The target was an L,D-TPase catalytic domain-containing protein from Sphingomonadales.

Target sequence: MKHIALALALGGALTLAVPSAPAFATIETAEARLAAVEAAEQARDDMRDVFGKESLKNGQFVWKDGKQTGAVTRVVISLSDQMAYAYRGDELVGISTISSGNNKKPTPTGIFPILEKKRFHRSIKYENAPMPFMQRLDSYGIAMHAGHLPGYPASHGCVRLPSQFASRLFASTEVGTEVLIGA

Starting minibinder sequence: MEEEDYLVEEGDILILYVFEKNGDKYKITILVWKGDDEKYVTFPASEEFYEKMKEIAKKLEAAQ

A model of the two together, with the target as the first chain:
């Protein structure tokens, strides 16, 4: 009887003790998508207030804090405006144009934590093309990365960034940083 | 597979050195941006050249 009881206790404890890493999960509920749209609308107002700009030319970016210490705490992406906005707390510190997914392969909307960061990644799916400053947003391979911006949404779902903005954003974010993608 | 990279920025020029080792095969990729212009090259390397270039790239990154 004593040997049977010990074996059961060990078996049960091992199956229940699997550690859960803090979950960085995408959230694509209606509420998250609405929050992302509202964040994108607020970011447009913040761009006017902080940078004095209504828009940027394709491929342009502005970054105020090349020497700031603290991390970027959230990124806001407006698919309608084709813009990315980087925040440190409530402070807008960077703005950039983007090129997101085309009509056949749209960029998803919602709240996406950065899941993985690689300064250099090759896309197996797309002929081993370089994806510099890659920041993965979901389990299906949607990412932010440096790429060509032709002036319209042209990717297969990823968010393409100008190279120097991509580099500065990569240096300033962490795994788990929230990316809000609003339609 | 092992991968290391080193980033150097000088004004509007950005350079990323990438060192990929897969078993006994060594590859080096160098990406260069100047403004909107991007160019890169990937080539195989001997172990000796790979390690020498990696040390140089590491020192260049550290010096900025």
């Amino acid at each position: 009887m004593k040997h049977i009881a010990l074996a059961l206790a060990l078996g049960g404890a091992l199956t229940l003790a699997v550690p859960s890493a803090p979950a960085f999960a995408t959230i694509e509920t209606a509420e998250a998508r609405l929050a992302a749209v509202e964040a994108a609308e607020q970011a447009r107002d913040d761009m006017r207030d902080v940078f004095g700009k209504e828009s940027l030319k394709n491929g342009q970016f502005v970054w105020k804090d090349g020497k700031q210490t603290g991390a970027v705490t959230r990124v806001v992406i407006s698919l309608s405006d084709q813009m990315a906005y980087a925040y440190r707390g409530d402070e807008l510190v960077g703005i950039s144009t983007i090129s997101s997914g085309n009509n056949k392969k749209p960029t998803p909307t919602g709240i996406f934590p950065i899941l993985e960061k690689k300064r250099f990644h090759r896309s197996i799916k797309y002929e081993n093309a370089p994806m510099p400053f890659m920041q993965r947003l979901d389990s299906y391979g949607i990412a932010m990365h440096a790429g060509h911006l032709p002036g319209y949404p042209a990717s297969h779902g990823c968010v393409r960034l100008p190279s120097q903005f991509a580099s500065r954003l990569f240096a300033s974010t962490e795994v788990g940083t929230e990316v809000l993608i609003g339609a | 597979m092992e991968e290391e990279d080193y980033l150097v920025e000088e004004g509007d020029i950005l350079i990323l050195y990438v060192f990929e080792k897969n078993g006994d095969k060594y590859k080096i990729t160098i990406l260069v941006w100047k403004g909107d212009d991007e160019k890169y090259v990937t080539f195989p390397a001997s172990e000796e050249f790979y390690e020498k270039m990696k040390e140089i790239a590491k020192k260049l990154e550290a010096a900025q």

All structures and binding effects described here were predicted by computation, and none was measured in the laboratory.

Trial 1 introduced T29L/L31V into strand 3 of the starting design, the first reference. Binder Thr29 and Leu31 both rested against target Phe120, and Thr29 also hydrogen-bonded to target Arg122. The predicted binding outlook was strongly negative, and the pair was dropped. The variant could not be placed reliably on the target. Leucine lacks threonine's hydroxyl and valine is shorter than leucine, so a lost hydrogen bond or poorer coverage of Phe120 may have been responsible, but the two effects could not be separated.

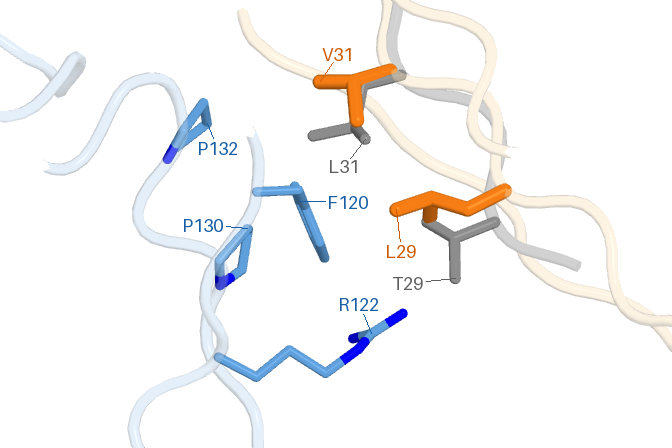
T29L/L31V, with the old side chains in gray, the new ones in orange, and target Phe120, Arg122, Pro130 and Pro132 in blue. In every panel, a dashed line is a polar contact in that particular model; the text goes by what most predictions agree on, which may be fewer bonds.

Trial 2 made E3T in strand 1, where binder Glu3 formed a salt bridge with target Lys118. For this binder, the substitution was predicted to help binding, and the variant became the reference. Thr3 made no persistent contact with the target, so the contacts did not explain the gain. The salt bridge was apparently dispensable, and threonine's preference for β-strands may have steadied the binder.

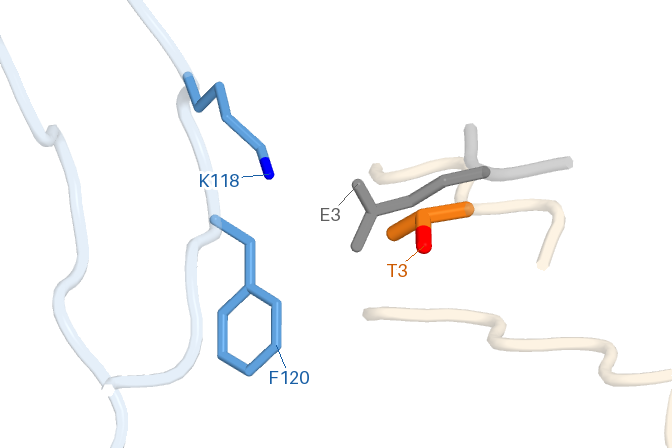
E3T, shown with target Lys118 and Phe120.

Trial 3 tested E38I in strand 4, where binder Glu38 had no lasting contact with the target. With E38I, the modelled complex seemed far more loosely bound, and Glu38 was retained. No dependable binding arrangement emerged, and no interface contact accounted for the loss. Exchanging a charged side chain for a hydrophobic one may have disturbed the binder's own structure.

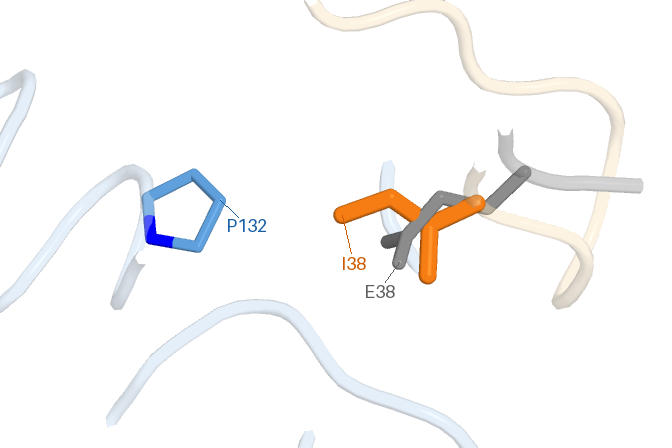
E38I, shown with target Pro132.

Trial 4 made W33M in strand 3, where binder Trp33 lay against target Pro132, Phe133 and Ser163. The computed outcome for binding was an improvement, and W33M joined E3T in the reference. Met33 touched the same residues, and binder Gly35 gained a hydrogen bond between its backbone and that of target Ser163. Binder Leu31 moved from target Phe120 to Pro132. Phe120 also lost binder Thr29 but gained Asp5, and the salt bridge from binder Glu9 to target Arg168 disappeared. The slimmer, flexible methionine probably covered the hydrophobic patch while letting the two backbones approach more closely.

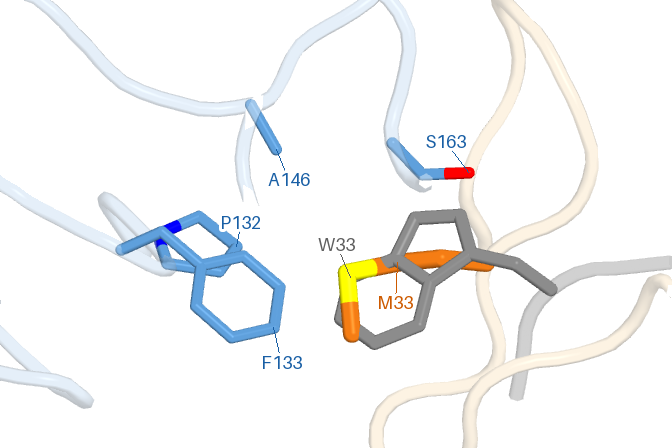
W33M, shown with target Pro132, Phe133, Ala146 and Ser163.

Trial 5 examined D5M in strand 1. Binder Asp5 lay against target Arg119 and Phe120, holding Arg119 through both a salt bridge and a backbone hydrogen bond. The predicted outlook for binding was strongly negative, and the reference was unchanged. The variant had no well-defined position on the target. Methionine removed the charge and also lengthened the side chain, and that extra length may have been hard to fit where the binder's backbone ran close to Arg119.

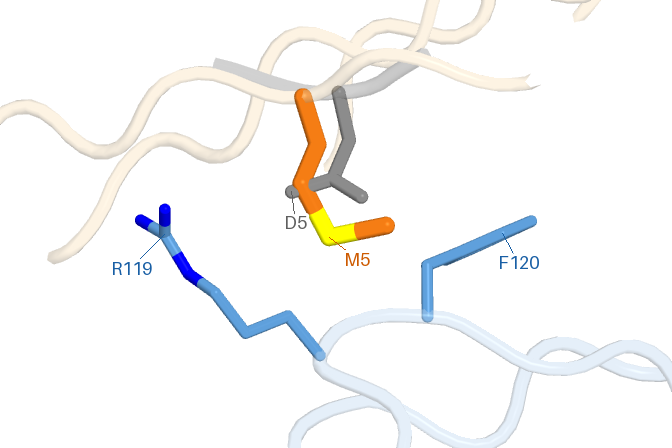
D5M, shown with target Arg119 and Phe120.

Trial 6 combined D5A/M53F, replacing the same Asp5 along with binder Met53, a helix residue with no regular target contact. The pair helped predicted binding, and both substitutions were carried into the reference. Ala5 kept the backbone hydrogen bond and packing with target Arg119, though not the salt bridge or the Phe120 contact, and Phe53 stayed out of the interface. Binder Leu31 regained target Phe120 as binder Leu16 lost it, and binder Asp36 now packed against and hydrogen-bonded to target His148. Taken with D5M, this suggested that small size mattered more than charge at position 5. Phe53 might also have improved the binder's internal packing, so neither substitution could be credited alone.

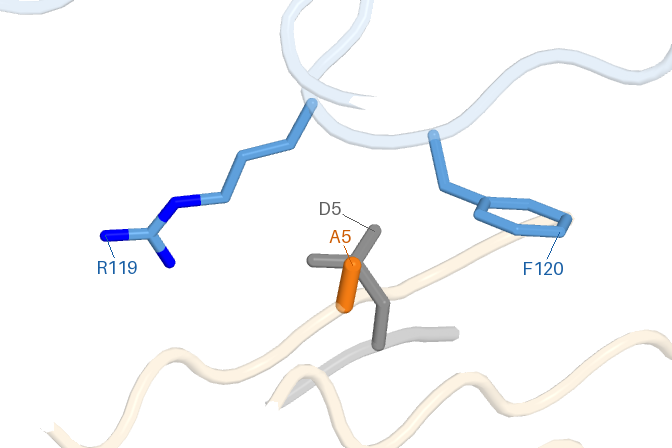
D5A, shown with target Arg119 and Phe120.

Trial 7 made L16V in strand 2, where binder Leu16 now leaned on target Arg119. With L16V, the modelled complex seemed much more loosely bound, and Leu16 was kept. The binder shifted on the target, bringing Val16 against target Phe120 and Pro132. Binder Ala5 lost its hydrogen bond and packing with target Arg119, and binder Leu14 lost target Gln164. The shorter, β-branched valine probably could not fill leucine's space in the original arrangement.

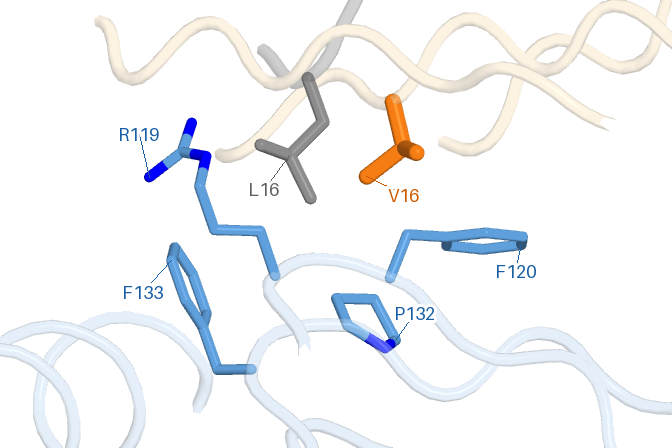
L16V, shown with target Arg119, Phe120, Pro132 and Phe133.

Trial 8 introduced E9W/M33Q. Binder Glu9, in strand 1, only grazed target Gln164, whereas Met33 covered target Pro132, Phe133 and Ser163. The computed outcome was a steep decline in binding, and both substitutions were discarded. The complex was too uncertain for new contacts to be assigned. Glutamine is close to methionine in length, but its polar amide would be a poor match for proline and phenylalanine rings. The bulk of Trp9 could also have contributed.

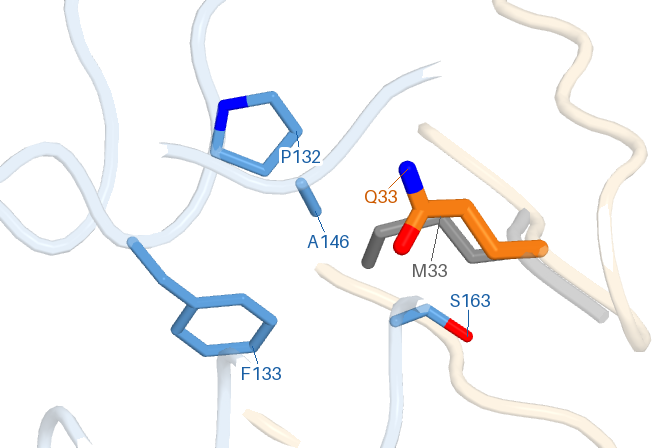
M33Q, with the variant laid onto the earlier design's pose beside target Pro132, Phe133, Ala146 and Ser163.

Trial 9 tested D12N/L14M. Binder Asp12, in a loop, brushed target Gln164, and Leu14, in strand 2, sat against target Phe133, Ser163 and Gln164. The predicted binding outlook was negative, and the reference stood. Asn12 remained marginal, while Met14 kept leucine's partners and also reached target Ser167. Binder Asp36 exchanged its hydrogen bond and packing with target His148 for bonds made through its own backbone. Leucine's compact branched shape may have fitted better despite its shorter reach, although an effect of removing the loop charge could not be excluded.

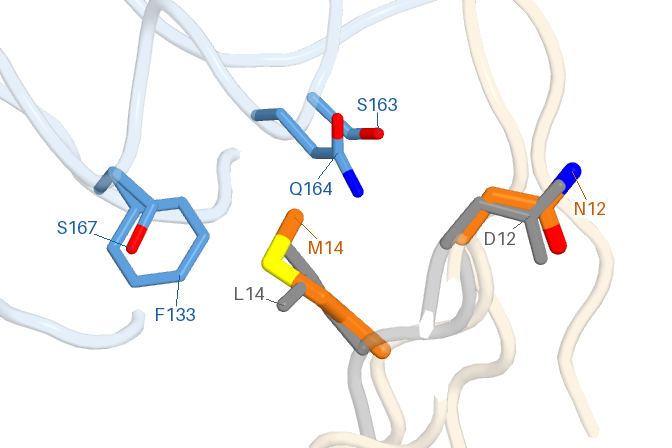
D12N/L14M, shown with target Phe133, Ser163, Gln164 and Ser167.

Trial 10 made L31Y in strand 3, where binder Leu31 spanned target Phe120 and Pro132. For this binder, the substitution was predicted to hinder binding severely, and it was not kept. Tyr31 touched target Phe120 and Pro130 and hydrogen-bonded to Arg122, but the binder was displaced. Binder Ala5 no longer packed against target Arg119, Leu14 left target Phe133, and Gly11 lost its backbone hydrogen bond to target Gln164. The aromatic ring was probably too large for this site, so its new bond came at the expense of the wider fit.

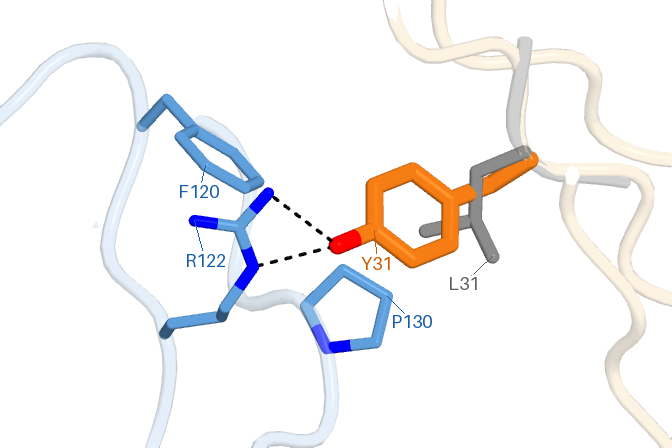
L31Y, with the old binder laid onto the new pose beside target Phe120, Arg122 and Pro130.

Trial 11 examined D36T in the loop after strand 3. Binder Asp36 lay against target His148 and Leu149, hydrogen-bonding to the histidine and to the leucine's backbone. With D36T, the modelled complex seemed about as tightly bound, and the reference kept Asp36. Thr36 still touched Leu149 and bonded to both target residues through its own backbone, while binder Asp37 picked up a hydrogen bond to His148. These replacements probably compensated for the missing carboxylate.

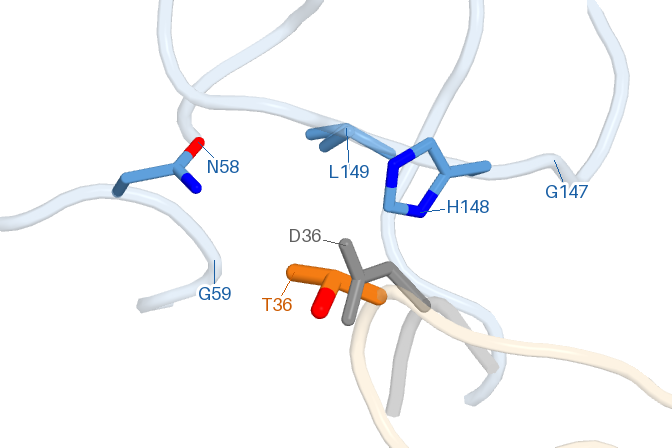
D36T, shown with target Asn58, Gly59, Gly147, His148 and Leu149.

Trial 12 introduced M33N/Y40F, changing binder Met33 on the target's Pro132, Phe133 and Ser163 patch and binder Tyr40, which met target Pro130 from strand 4. The computed outcome for binding was a large decline, and neither substitution was adopted. Phe40 preserved the Pro130 contact, but Asn33 touched only Ser163. Binder Leu31 also lost target Phe120, and Gly35 lost a hydrogen bond to target Ser163. Withdrawal of the short, polar asparagine from the hydrophobic patch was the likelier cause, though Y40F was not tested alone.

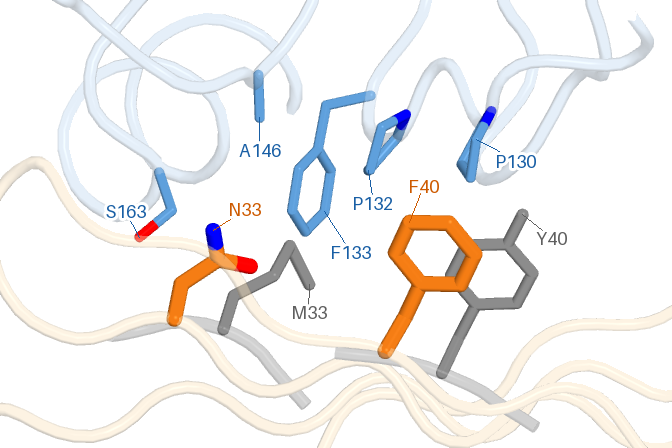
M33N/Y40F, shown with target Pro130, Pro132, Phe133, Ala146 and Ser163.

Trial 13 made L14Q, replacing the binder leucine that contacted target Phe133, Ser163 and Gln164. The outlook for binding was predicted to be negative, and Leu14 stayed. Gln14 hydrogen-bonded to target Ser163, Ser167 and the backbone of Gln164, but no longer touched Phe133. A hydrogen bond from binder Gly35 to Ser163 was also lost. The new polar bonds, which must compete with water, apparently did not repay the loss of hydrophobic packing on the phenylalanine.

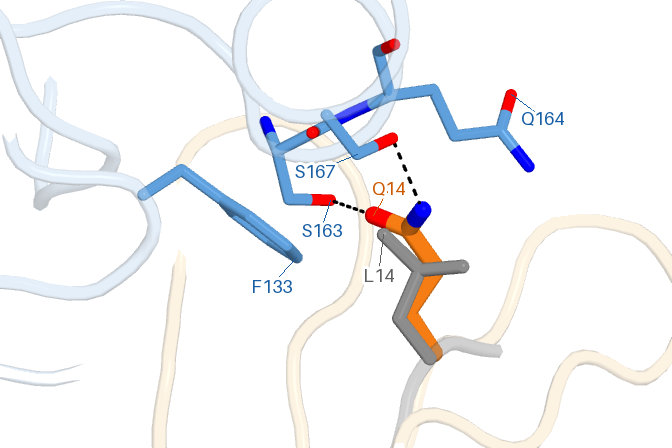
L14Q, shown with target Phe133, Ser163, Gln164 and Ser167.

Trial 14 combined M33Y/D36R. Binder Met33 contacted target Pro132, Phe133 and Ser163, and Asp36 engaged target His148 and Leu149. The pair greatly hindered predicted binding and was dropped. Tyr33 kept Pro132 and Ser163 but touched target Ala146 in place of Phe133, and the backbone-to-backbone bond between binder Gly35 and Ser163 disappeared. Arg36 held His148 and Leu149 only through its backbone. Because a similar bonding pattern had been tolerated with Thr36, suspicion fell mainly on the rigid tyrosine, which may have held the backbones apart as tryptophan seemed to. A cost from arginine's size or charge remained possible.

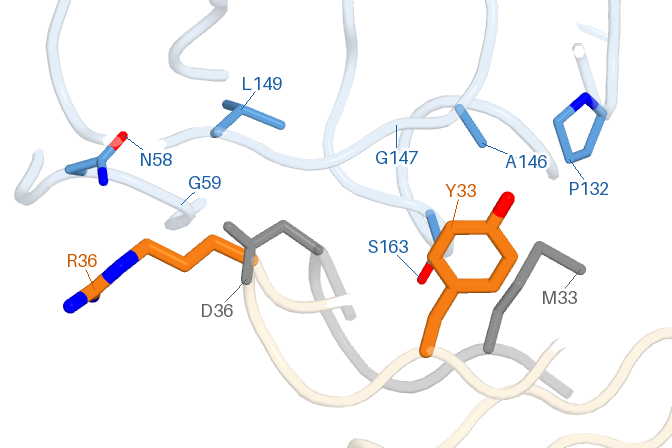
M33Y/D36R, shown with target residues including Pro132, Ala146, Leu149 and Ser163.

Trial 15 tested K34N/D36L. Binder Lys34, in strand 3, made only glancing contact with target Ser163, and Asp36 was bonded to target His148 and Leu149. With both substitutions, the modelled complex seemed roughly as tightly bound as before, and the reference was unchanged. Asn34 remained peripheral. Leu36 rested against target Asn58 and Gly59 and made backbone hydrogen bonds to His148 and Leu149, while binder Asp37 came against His148. The loop probably tolerated different side chains because its backbone could supply the bonds.

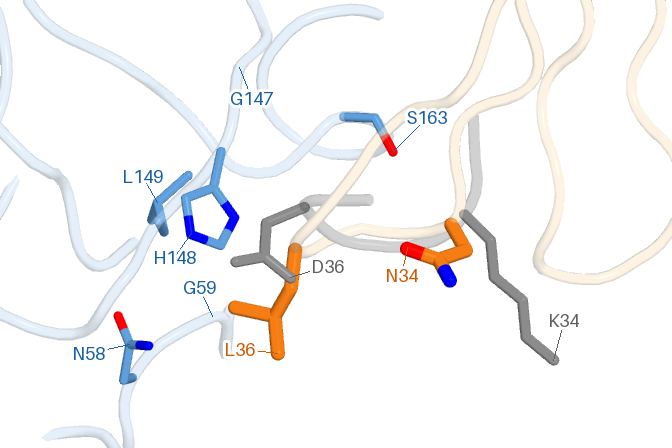
K34N/D36L, shown with target residues including Asn58, Gly59, His148, Leu149 and Ser163.

The best design overall was the reference established in trial 6, carrying E3T/D5A/W33M/M53F. It was predicted to bind far better than the starting design, and its interface was modelled with confidence.

Final sequence: METEAYLVEEGDILILYVFEKNGDKYKITILVMKGDDEKYVTFPASEEFYEKFKEIAKKLEAAQ

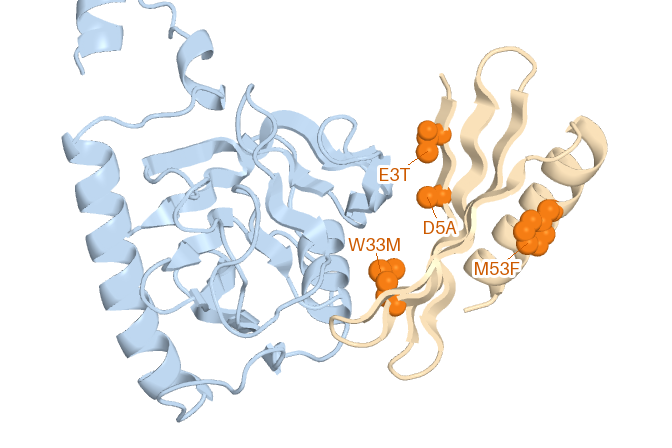
The final complex, with the target in pale blue, the binder in pale orange and the side chains changed by E3T/D5A/W33M/M53F as orange spheres.

Overall, the predictions favored a binder sheet that presented medium-sized aliphatic side chains to target Phe120, Pro132, Phe133 and neighboring Arg119. Leucine was preferred at binder positions 14, 16 and 31 and flexible methionine at 33, with Leu7 and Val18 completing the hydrophobic surface and Tyr40 covering target Pro130. Position 5 appeared to need a small residue that preserved its backbone hydrogen bond to target Arg119. Around this core, the backbones of binder Gly11 and Gly35 bonded to target Gln164 and Ser163, respectively. Binder Glu20, Thr29 and Thr42 engaged target Arg122, and binder Glu61 paired with target Arg119. Salt bridges from binder positions 3 and 5 were dispensable, and positions 34 and 36 tolerated some variety.

The predictions disfavored variants with aromatic rings at binder positions 31 or 33, polar amides at 14 or 33, valine at 16 or 31, methionine at 5 or isoleucine at 38, although several of these were tested only in pairs. Added contacts and hydrogen bonds brought no predicted benefit when they displaced the binder or cost it packing against target Phe133.